Substitutions in a minibinder designed against a putative tRNA methyltransferase

The starting design was a 63-residue minibinder, modelled with its first two helices lying across a loop-rich surface of the putative tRNA (cytidine(34)-2'-O)-methyltransferase. All structures and binding effects were predicted computationally, and none was measured.

Target sequence: MLNIVLVEPEIPNNTGNIGRLCVGTESRLHLIRPFGFLIDDKNLKRSGLDYWVHLDVTEYENVDEWIKNIPDLSRVFLTSSHAEKSYLEIVFQDDDWLVFGKESVGLGKDVLDRFENHLTIPMSKLIRSFNIANSVAFVVGEAKRQITLKK

Starting design: QKITKKDFNAMRDFIKEVFESGEMSKDQARDFAQQLADAYADDFEGAEYSIDDLFAMVEEILQ

Predicted structure:
Amino acid sequence: MLNIVLVEPEIPNNTGNIGRLCVGTESRLHLIRPFGFLIDDKNLKRSGLDYWVHLDVTEYENVDEWIKNIPDLSRVFLTSSHAEKSYLEIVFQDDDWLVFGKESVGLGKDVLDRFENHLTIPMSKLIRSFNIANSVAFVVGEAKRQITLKK
Amino acid sequence: QKITKKDFNAMRDFIKEVFESGEMSKDQARDFAQQLADAYADDFEGAEYSIDDLFAMVEEILQ
Repeated sequence: MLNIVLVEPEIPNNTGNIGRLCVGTESRLHLIRPFGFLIDDKNLKRSGLDYWVHLDVTEYENVDEWIKNIPDLSRVFLTSSHAEKSYLEIVFQDDDWLVFGKESVGLGKDVLDRFENHLTIPMSKLIRSFNIANSVAFVVGEAKRQITLKK
Repeated sequence: QKITKKDFNAMRDFIKEVFESGEMSKDQARDFAQQLADAYADDFEGAEYSIDDLFAMVEEILQ
């Protein structure tokens, strides 16, 4: 199973869509507080009615509390638009940690500096970013493709 | 549930604060507004404030 990490998510509908993706891909979801939800989290609950009971989700007070649960920091991969290495160049395996930043500004330097492995998601110069749920889908899709082919 | 005035003001206050602090570029603010519009498209439908109002509000902040 993969571990999908959202650091300080800001838009509940995106978080809910990623939760659905995690249920569908049999992935674990990890949410790092504080949440930047500008609007009542009813949308998160509403968008997740039937499938949230199947969601393996853990919340952490902060990054430091999350890190204590990681057996091997070399298997943590952080997304950043500044990274040189594409997710397409990574050899993924079960229990890998795939980390995504907040919608407004991405992952902060203080989080990025805790880990060696940063990856980018290739996109044309015509846009600045993908929606975070689509970014998760790209990386999880490739990782699951590789893991499935090894079996 | 429709976007309320309180909800719209929360969006404005957040974007203004993060932009004026220097953490968010003009392009990031526009991208974030687009993400809000996408996420809450149904909640904006029939509300007092439209998606066009959201984009206009962001451009006012960025002036």

On binder helix 1, D7 rested against target I39, and F14 against target E10, L38 and S104. M24, in the following loop, also met target S104. On helix 2, D27 and D31 lay against target R128, F32 sat among target I11, L38, E103 and S104, and Q35 hydrogen-bonded to the backbone of target E103. Further along, binder L36, A39 and Y40 covered the patch around target I11, N13 and I39, and binder D43 formed a salt bridge with target R46. Each candidate was made from, and compared with, the working design, meaning the best found up to that point.

1. Predicted affinity for the target after D7R and A10Q was reduced. On helix 1, position 7 moved from target I39 to L38, while position 10 went from grazing target L38 to lying against F37. Binder F14 and F32 both lost target L38, with F14 gaining target F37, and binder Y40 exchanged target I11 for L38. The longer side chains may have disturbed the aromatic packing, although their separate effects were not resolved.

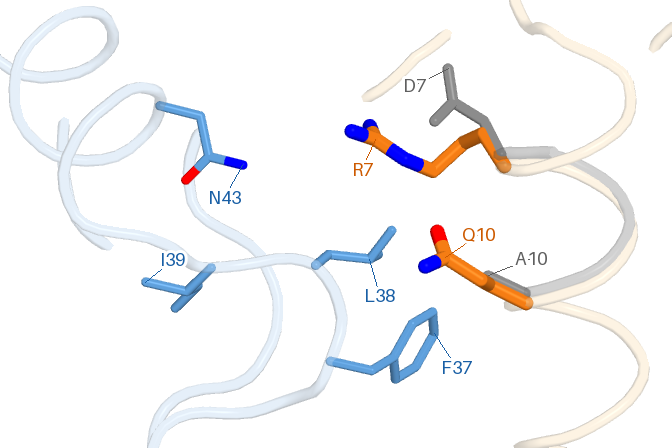
Binder D7R and A10Q near target F37, L38, I39 and N43, with old side chains in gray, new ones in orange and target residues in blue. The close-ups each come from a single predicted structure, whose polar contacts are dashed; only those that persist from model to model count as bonds in the text.

2. For the D31Q variant, the computed strength of binding fell. The helix 2 aspartate had formed a salt bridge with target R128. Glutamine still lay against that arginine and added a hydrogen bond to target S129, but this neutral interaction apparently did not make up for the lost charge pair.

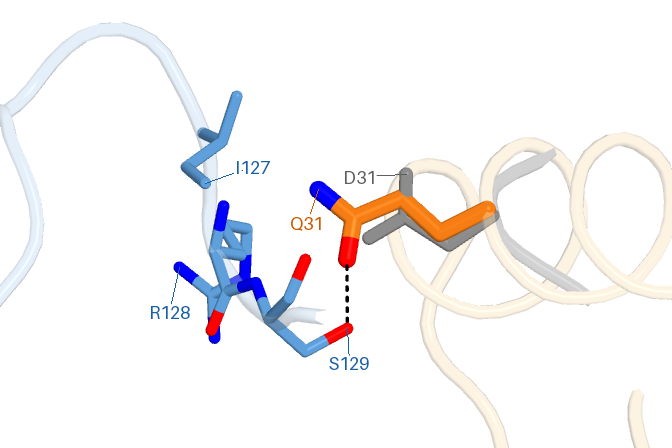
Binder D31Q beside target I127, R128 and S129.

3. With A39Y applied, binding was predicted to be greatly reduced. A39, on helix 2, had made a backbone hydrogen bond to target N13, whereas the variant could not be placed reliably on the target. Such a close backbone approach may leave little room for a large side chain.

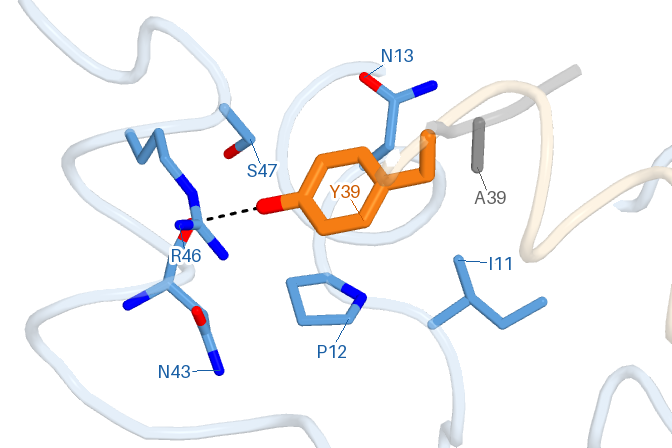
Binder A39Y with target I11, P12, N13 and R46.

4. Modelled affinity after Q28S was lower. Q28, early in helix 2, had only brushed target S104 and V105, and the shorter serine made no lasting contact. The reach of glutamine toward this loop may have mattered more than its light touch suggested.

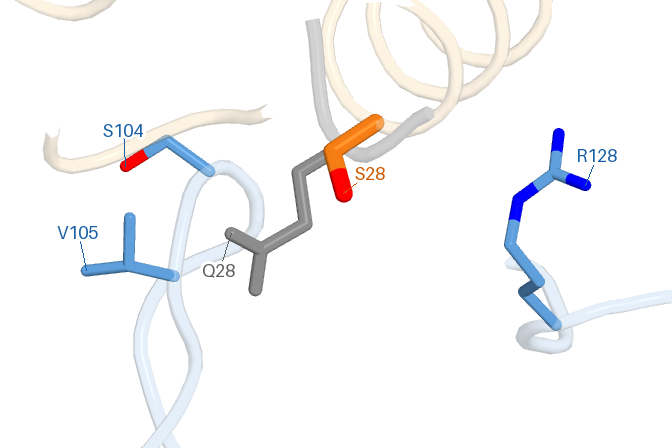
Binder Q28S near target S104, V105 and R128.

5. For the D43Q variant, the expected strength of binding stayed about the same. The salt bridge from helix 2 to target R46 disappeared, and glutamine found no regular partner, which suggested that this charge pair contributed little overall. The substitution was not retained.

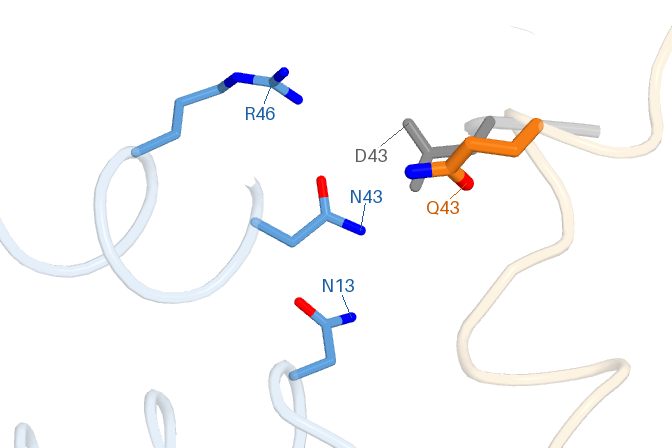
Binder D43Q alongside target N13, N43 and R46.

6. With M24T and F32H applied, predicted binding was weakened. Binder M24 had leaned on target S104 from the loop, and F32 on target I11, L38, E103 and S104 from helix 2. Both replacements were smaller and more polar, but no dependable bound arrangement emerged, and this candidate alone could not assign the loss to either.

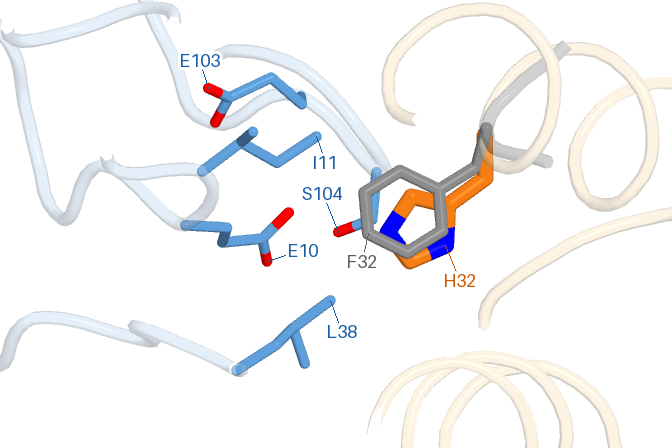
Binder F32H, one of the paired substitutions, with target E10, I11, L38, E103 and S104.

7. Computed affinity after F32H alone was also reduced. Histidine kept target I11 and S104 and gained E10, but gave up L38 and E103, while binder Y40 lost target I11. The smaller, more polar ring probably filled this site less well. F32H was thus unfavorable by itself, leaving the effect of M24T unknown.

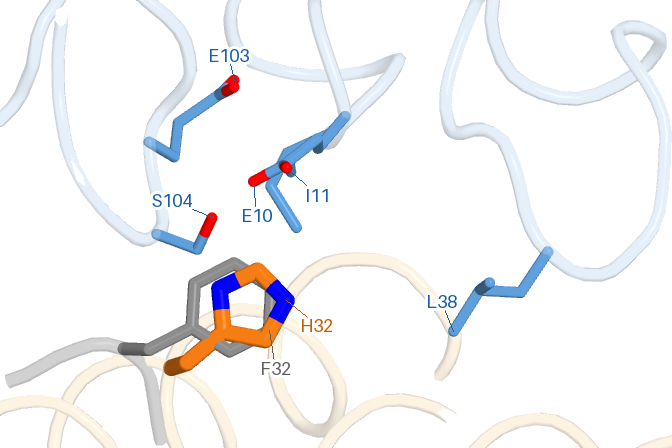
Binder F32H as a single substitution among target E10, I11, L38, E103 and S104.

8. For the F32A variant, the modelled strength of binding declined. Alanine removed the ring that had spanned target I11, L38, E103 and S104, and the position of the binder became uncertain. A methyl group was presumably too small to provide the same packing.

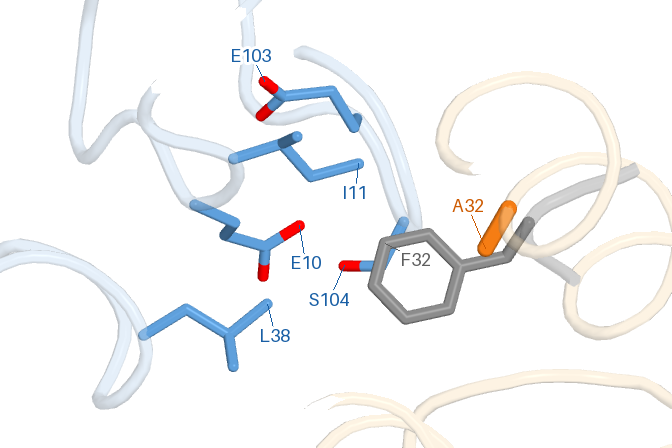
Binder F32A with target I11, L38, E103 and S104.

9. With Q1Y applied, binding was expected to be reduced. The binder's N-terminal glutamine had skimmed target K42 and R46, and tyrosine made similarly faint contact with target I39, N43 and R46. These marginal contacts did not explain the loss.

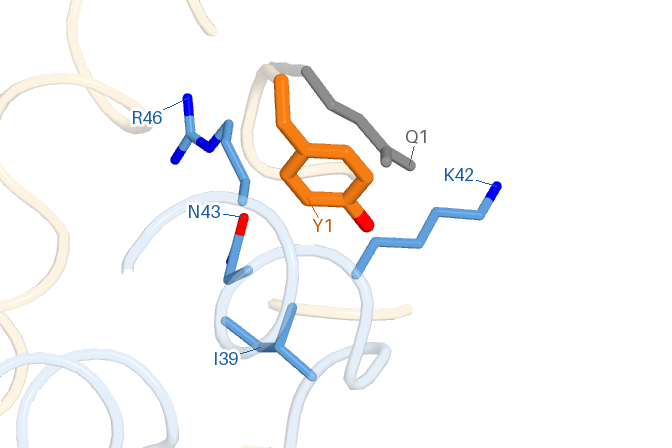
Binder Q1Y near target I39, K42, N43 and R46.

10. Predicted affinity after I3V and Q35R dropped sharply. I3, in the binder's N-terminal loop, had scarcely reached target I39, whereas Q35 on helix 2 had lain against target E103 and hydrogen-bonded to its backbone. The variant had no well-defined binding mode. A poor fit of the bulky guanidinium group was plausible, but a contribution from I3V could not be excluded.

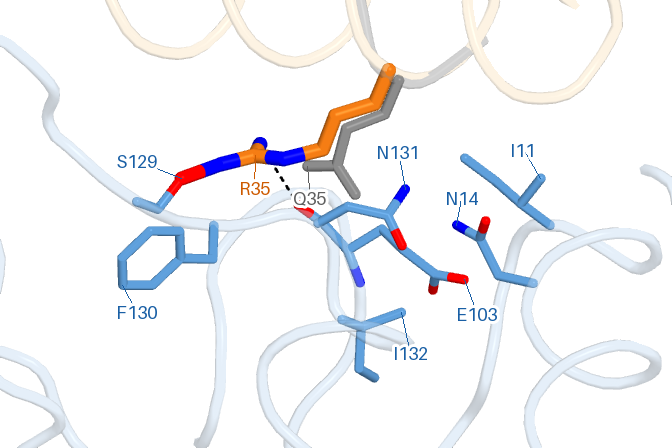
Binder Q35R with target I11, N14, E103 and S129 to I132.

11. For the F32Y variant, the computed strength of binding persisted at about the same level. Tyrosine preserved the contacts with target I11, E103 and S104 and exchanged L38 for E10. The site appeared to accept an added hydroxyl when the six-membered aromatic ring remained. The starting sequence continued as the working design.

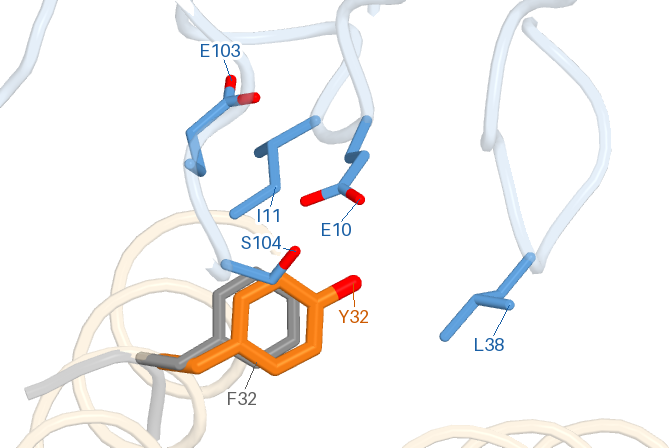
Binder F32Y among target E10, I11, L38, E103 and S104.

12. With F14K applied, predicted binding was enhanced. On helix 1, phenylalanine had rested against target E10, L38 and S104. Lysine formed a salt bridge with E10 and still lay along L38, as suits a side chain with a hydrocarbon stem and a charged tip. The charge pair probably outweighed the losses elsewhere: binder F32 left target L38, binder Y40 left target I11, and binder A39 lost its hydrogen bond to target N13. F14K entered the working design.

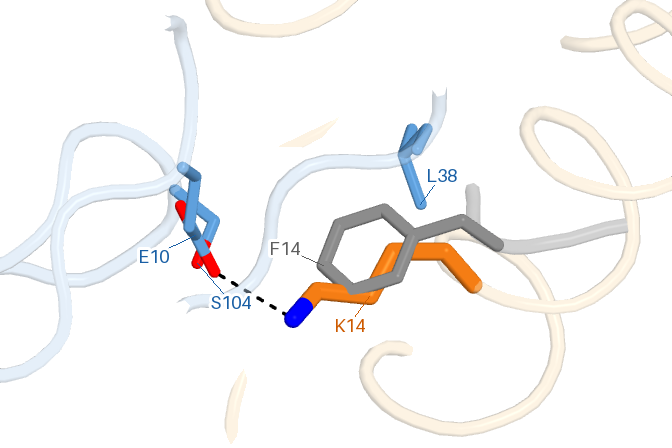
Binder F14K beside target E10, L38 and S104.

13. Modelled affinity after E17K and V18L improved. Both sat on helix 1, where position 17 had no stable target contact before or after. V18 had grazed target V105, L18 lightly touched target S104 as well, and binder K14 now also packed against its salt-bridge partner, target E10. The helix may have settled more favorably, but neither substitution could be credited alone. Both were carried forward.

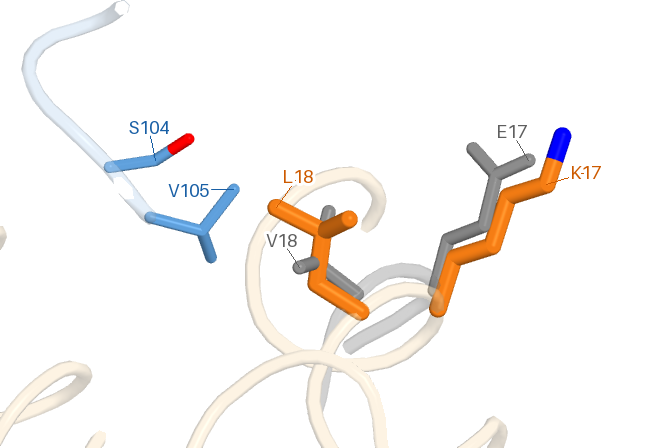
Binder V18L and E17K near target S104 and V105.

14. For the Q1D variant, the expected strength of binding was essentially unchanged. The terminal residue exchanged a faint contact with target N43 for a salt bridge to target K42, and binder D31 gained a hydrogen bond to target S129. A charge pair at a flexible chain end may offer little net benefit in water. Q1D was not adopted.

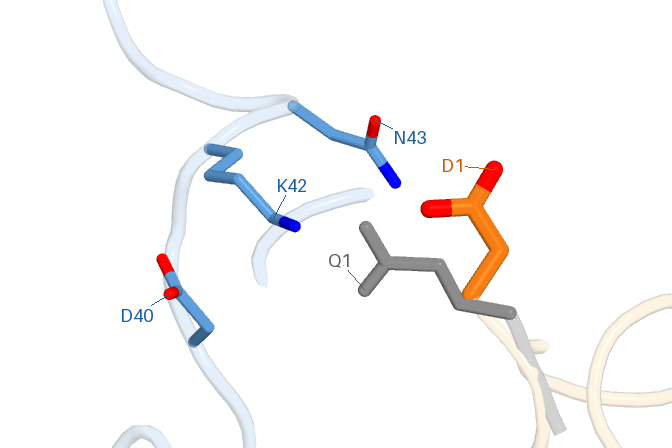
Binder Q1D with target D40, K42 and N43.

15. With F32K applied, computed binding was much weaker. In the working design, F32 lay against target E103 and S104, whereas the lysine variant gave no trustworthy placement. Despite the nearby target glutamates, a flexible, charged side chain apparently could not stand in for the broad aromatic surface.

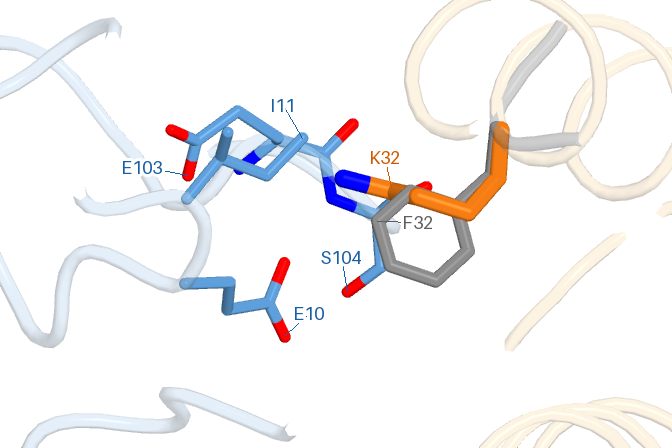
Binder F32K, laid onto the earlier design's pose, with target E10, I11, E103 and S104.

16. Predicted affinity after Q35K was about the same. Lysine kept the hydrogen bond to the backbone of target E103 but no longer packed against that residue, and both K35 and binder D31 gained hydrogen bonds to target S129. These changes may have balanced out. Positive charge was therefore tolerated here, at least in this background, but the working design kept Q35.

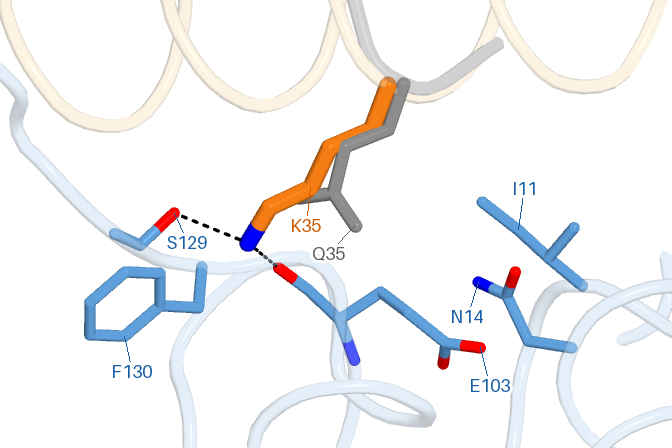
Binder Q35K near target I11, N14, E103, S129 and F130.

17. With D43L applied, binding was predicted to strengthen. By this stage D43 on helix 2 had no persistent target contact, and leucine made none either. Elsewhere, binder M11 gained packing against target I39, and binder D31 a hydrogen bond to target S129. The benefit was probably indirect, perhaps through leucine's strong helix preference. Charge removal alone seemed a less likely cause, since D43Q had been neutral in the starting design. D43L was retained.

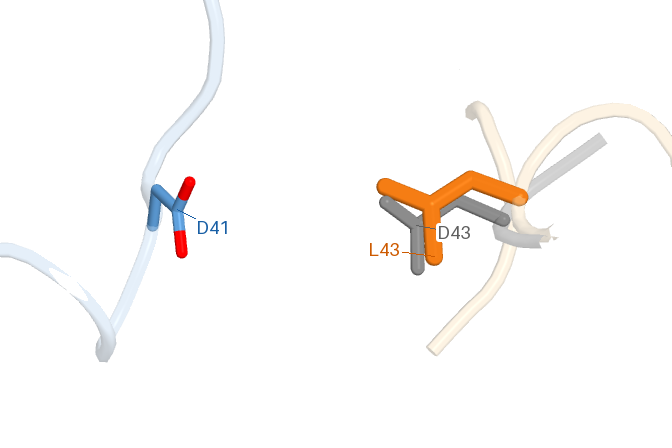
Binder D43L and target D41.

18. Computed affinity after D27E and A39L was greatly reduced. On helix 2, light touches became full packing contacts, E27 with target R128 and L39 with target I11, and binder L36 gained target L38. The added contacts did not account for the decline. Together with A39Y, the result hinted that bulk at binder position 39 was unfavorable, although D27E was never tested separately.

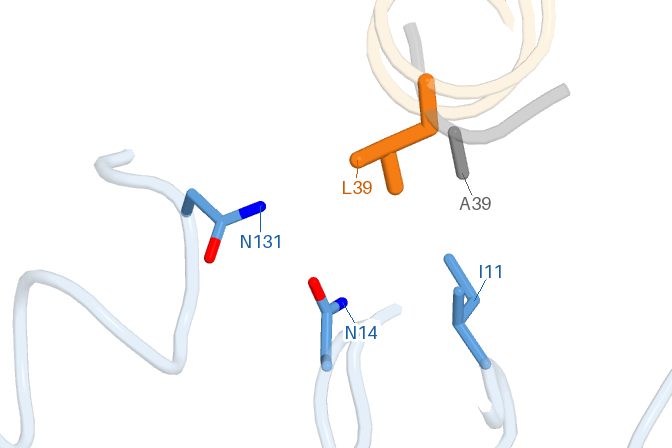
Binder A39L with target I11, N14 and N131.

19. For the variant carrying D7S and M24R, the modelled strength of binding fell steeply. On helix 1, serine only skimmed target L38 and I39, where aspartate had rested on I39. In the loop, arginine kept methionine's contact with target V105 but lost S104. Binder L18 and F19 gained packing on target V105, and binder L36 on target L38, while binder D31 lost its packing against target R128. This suggested an unfavorable shift of the binder, attributable to either substitution or both.

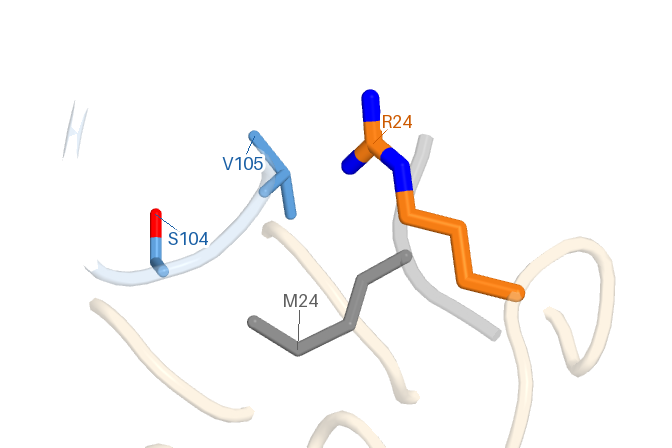
Binder M24R beside target S104 and V105.

The best design overall was candidate 17, which carried F14K, E17K, V18L and D43L. It was predicted to bind far better than the starting design, and its interface was modelled with confidence.

Final design: QKITKKDFNAMRDKIKKLFESGEMSKDQARDFAQQLADAYADLFEGAEYSIDDLFAMVEEILQ

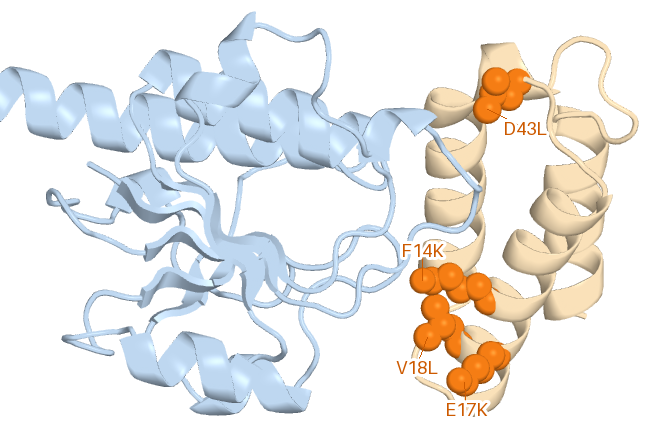
The final complex, with the target in pale blue, the binder in pale orange and the side chains that differ from the start as orange spheres.

The predictions favored a binder that combined nonpolar packing on the target's loops with selected polar contacts. The clearest preference was for lysine at binder position 14, pairing with target E10 while lying along L38. Position 32 was best served by phenylalanine or tyrosine against target I11, E103 and S104. Aspartate was preferred to glutamine at position 31, beside target R128 and S129, and position 35 accepted glutamine or lysine as a hydrogen-bond donor to the backbone of target E103. Around these, binder D7, M11 and Y40 covered target I39, binder L36 met target I11, and binder M24 and Q28 lay along the loop bearing target S104 and V105. Leucine at position 43 and the K17 and L18 pair were favored despite little or no direct contact.

The predictions argued against histidine, alanine or lysine at binder position 32, serine at 28, tyrosine at 1, and tyrosine or perhaps any bulky residue at 39. Changes at positions 7 and 24, and arginine at 35, also fared poorly, though only tested in pairs. Added contacts were an unreliable guide to predicted affinity, and peripheral salt bridges to target K42 or R46 appeared to matter less than the one to target E10.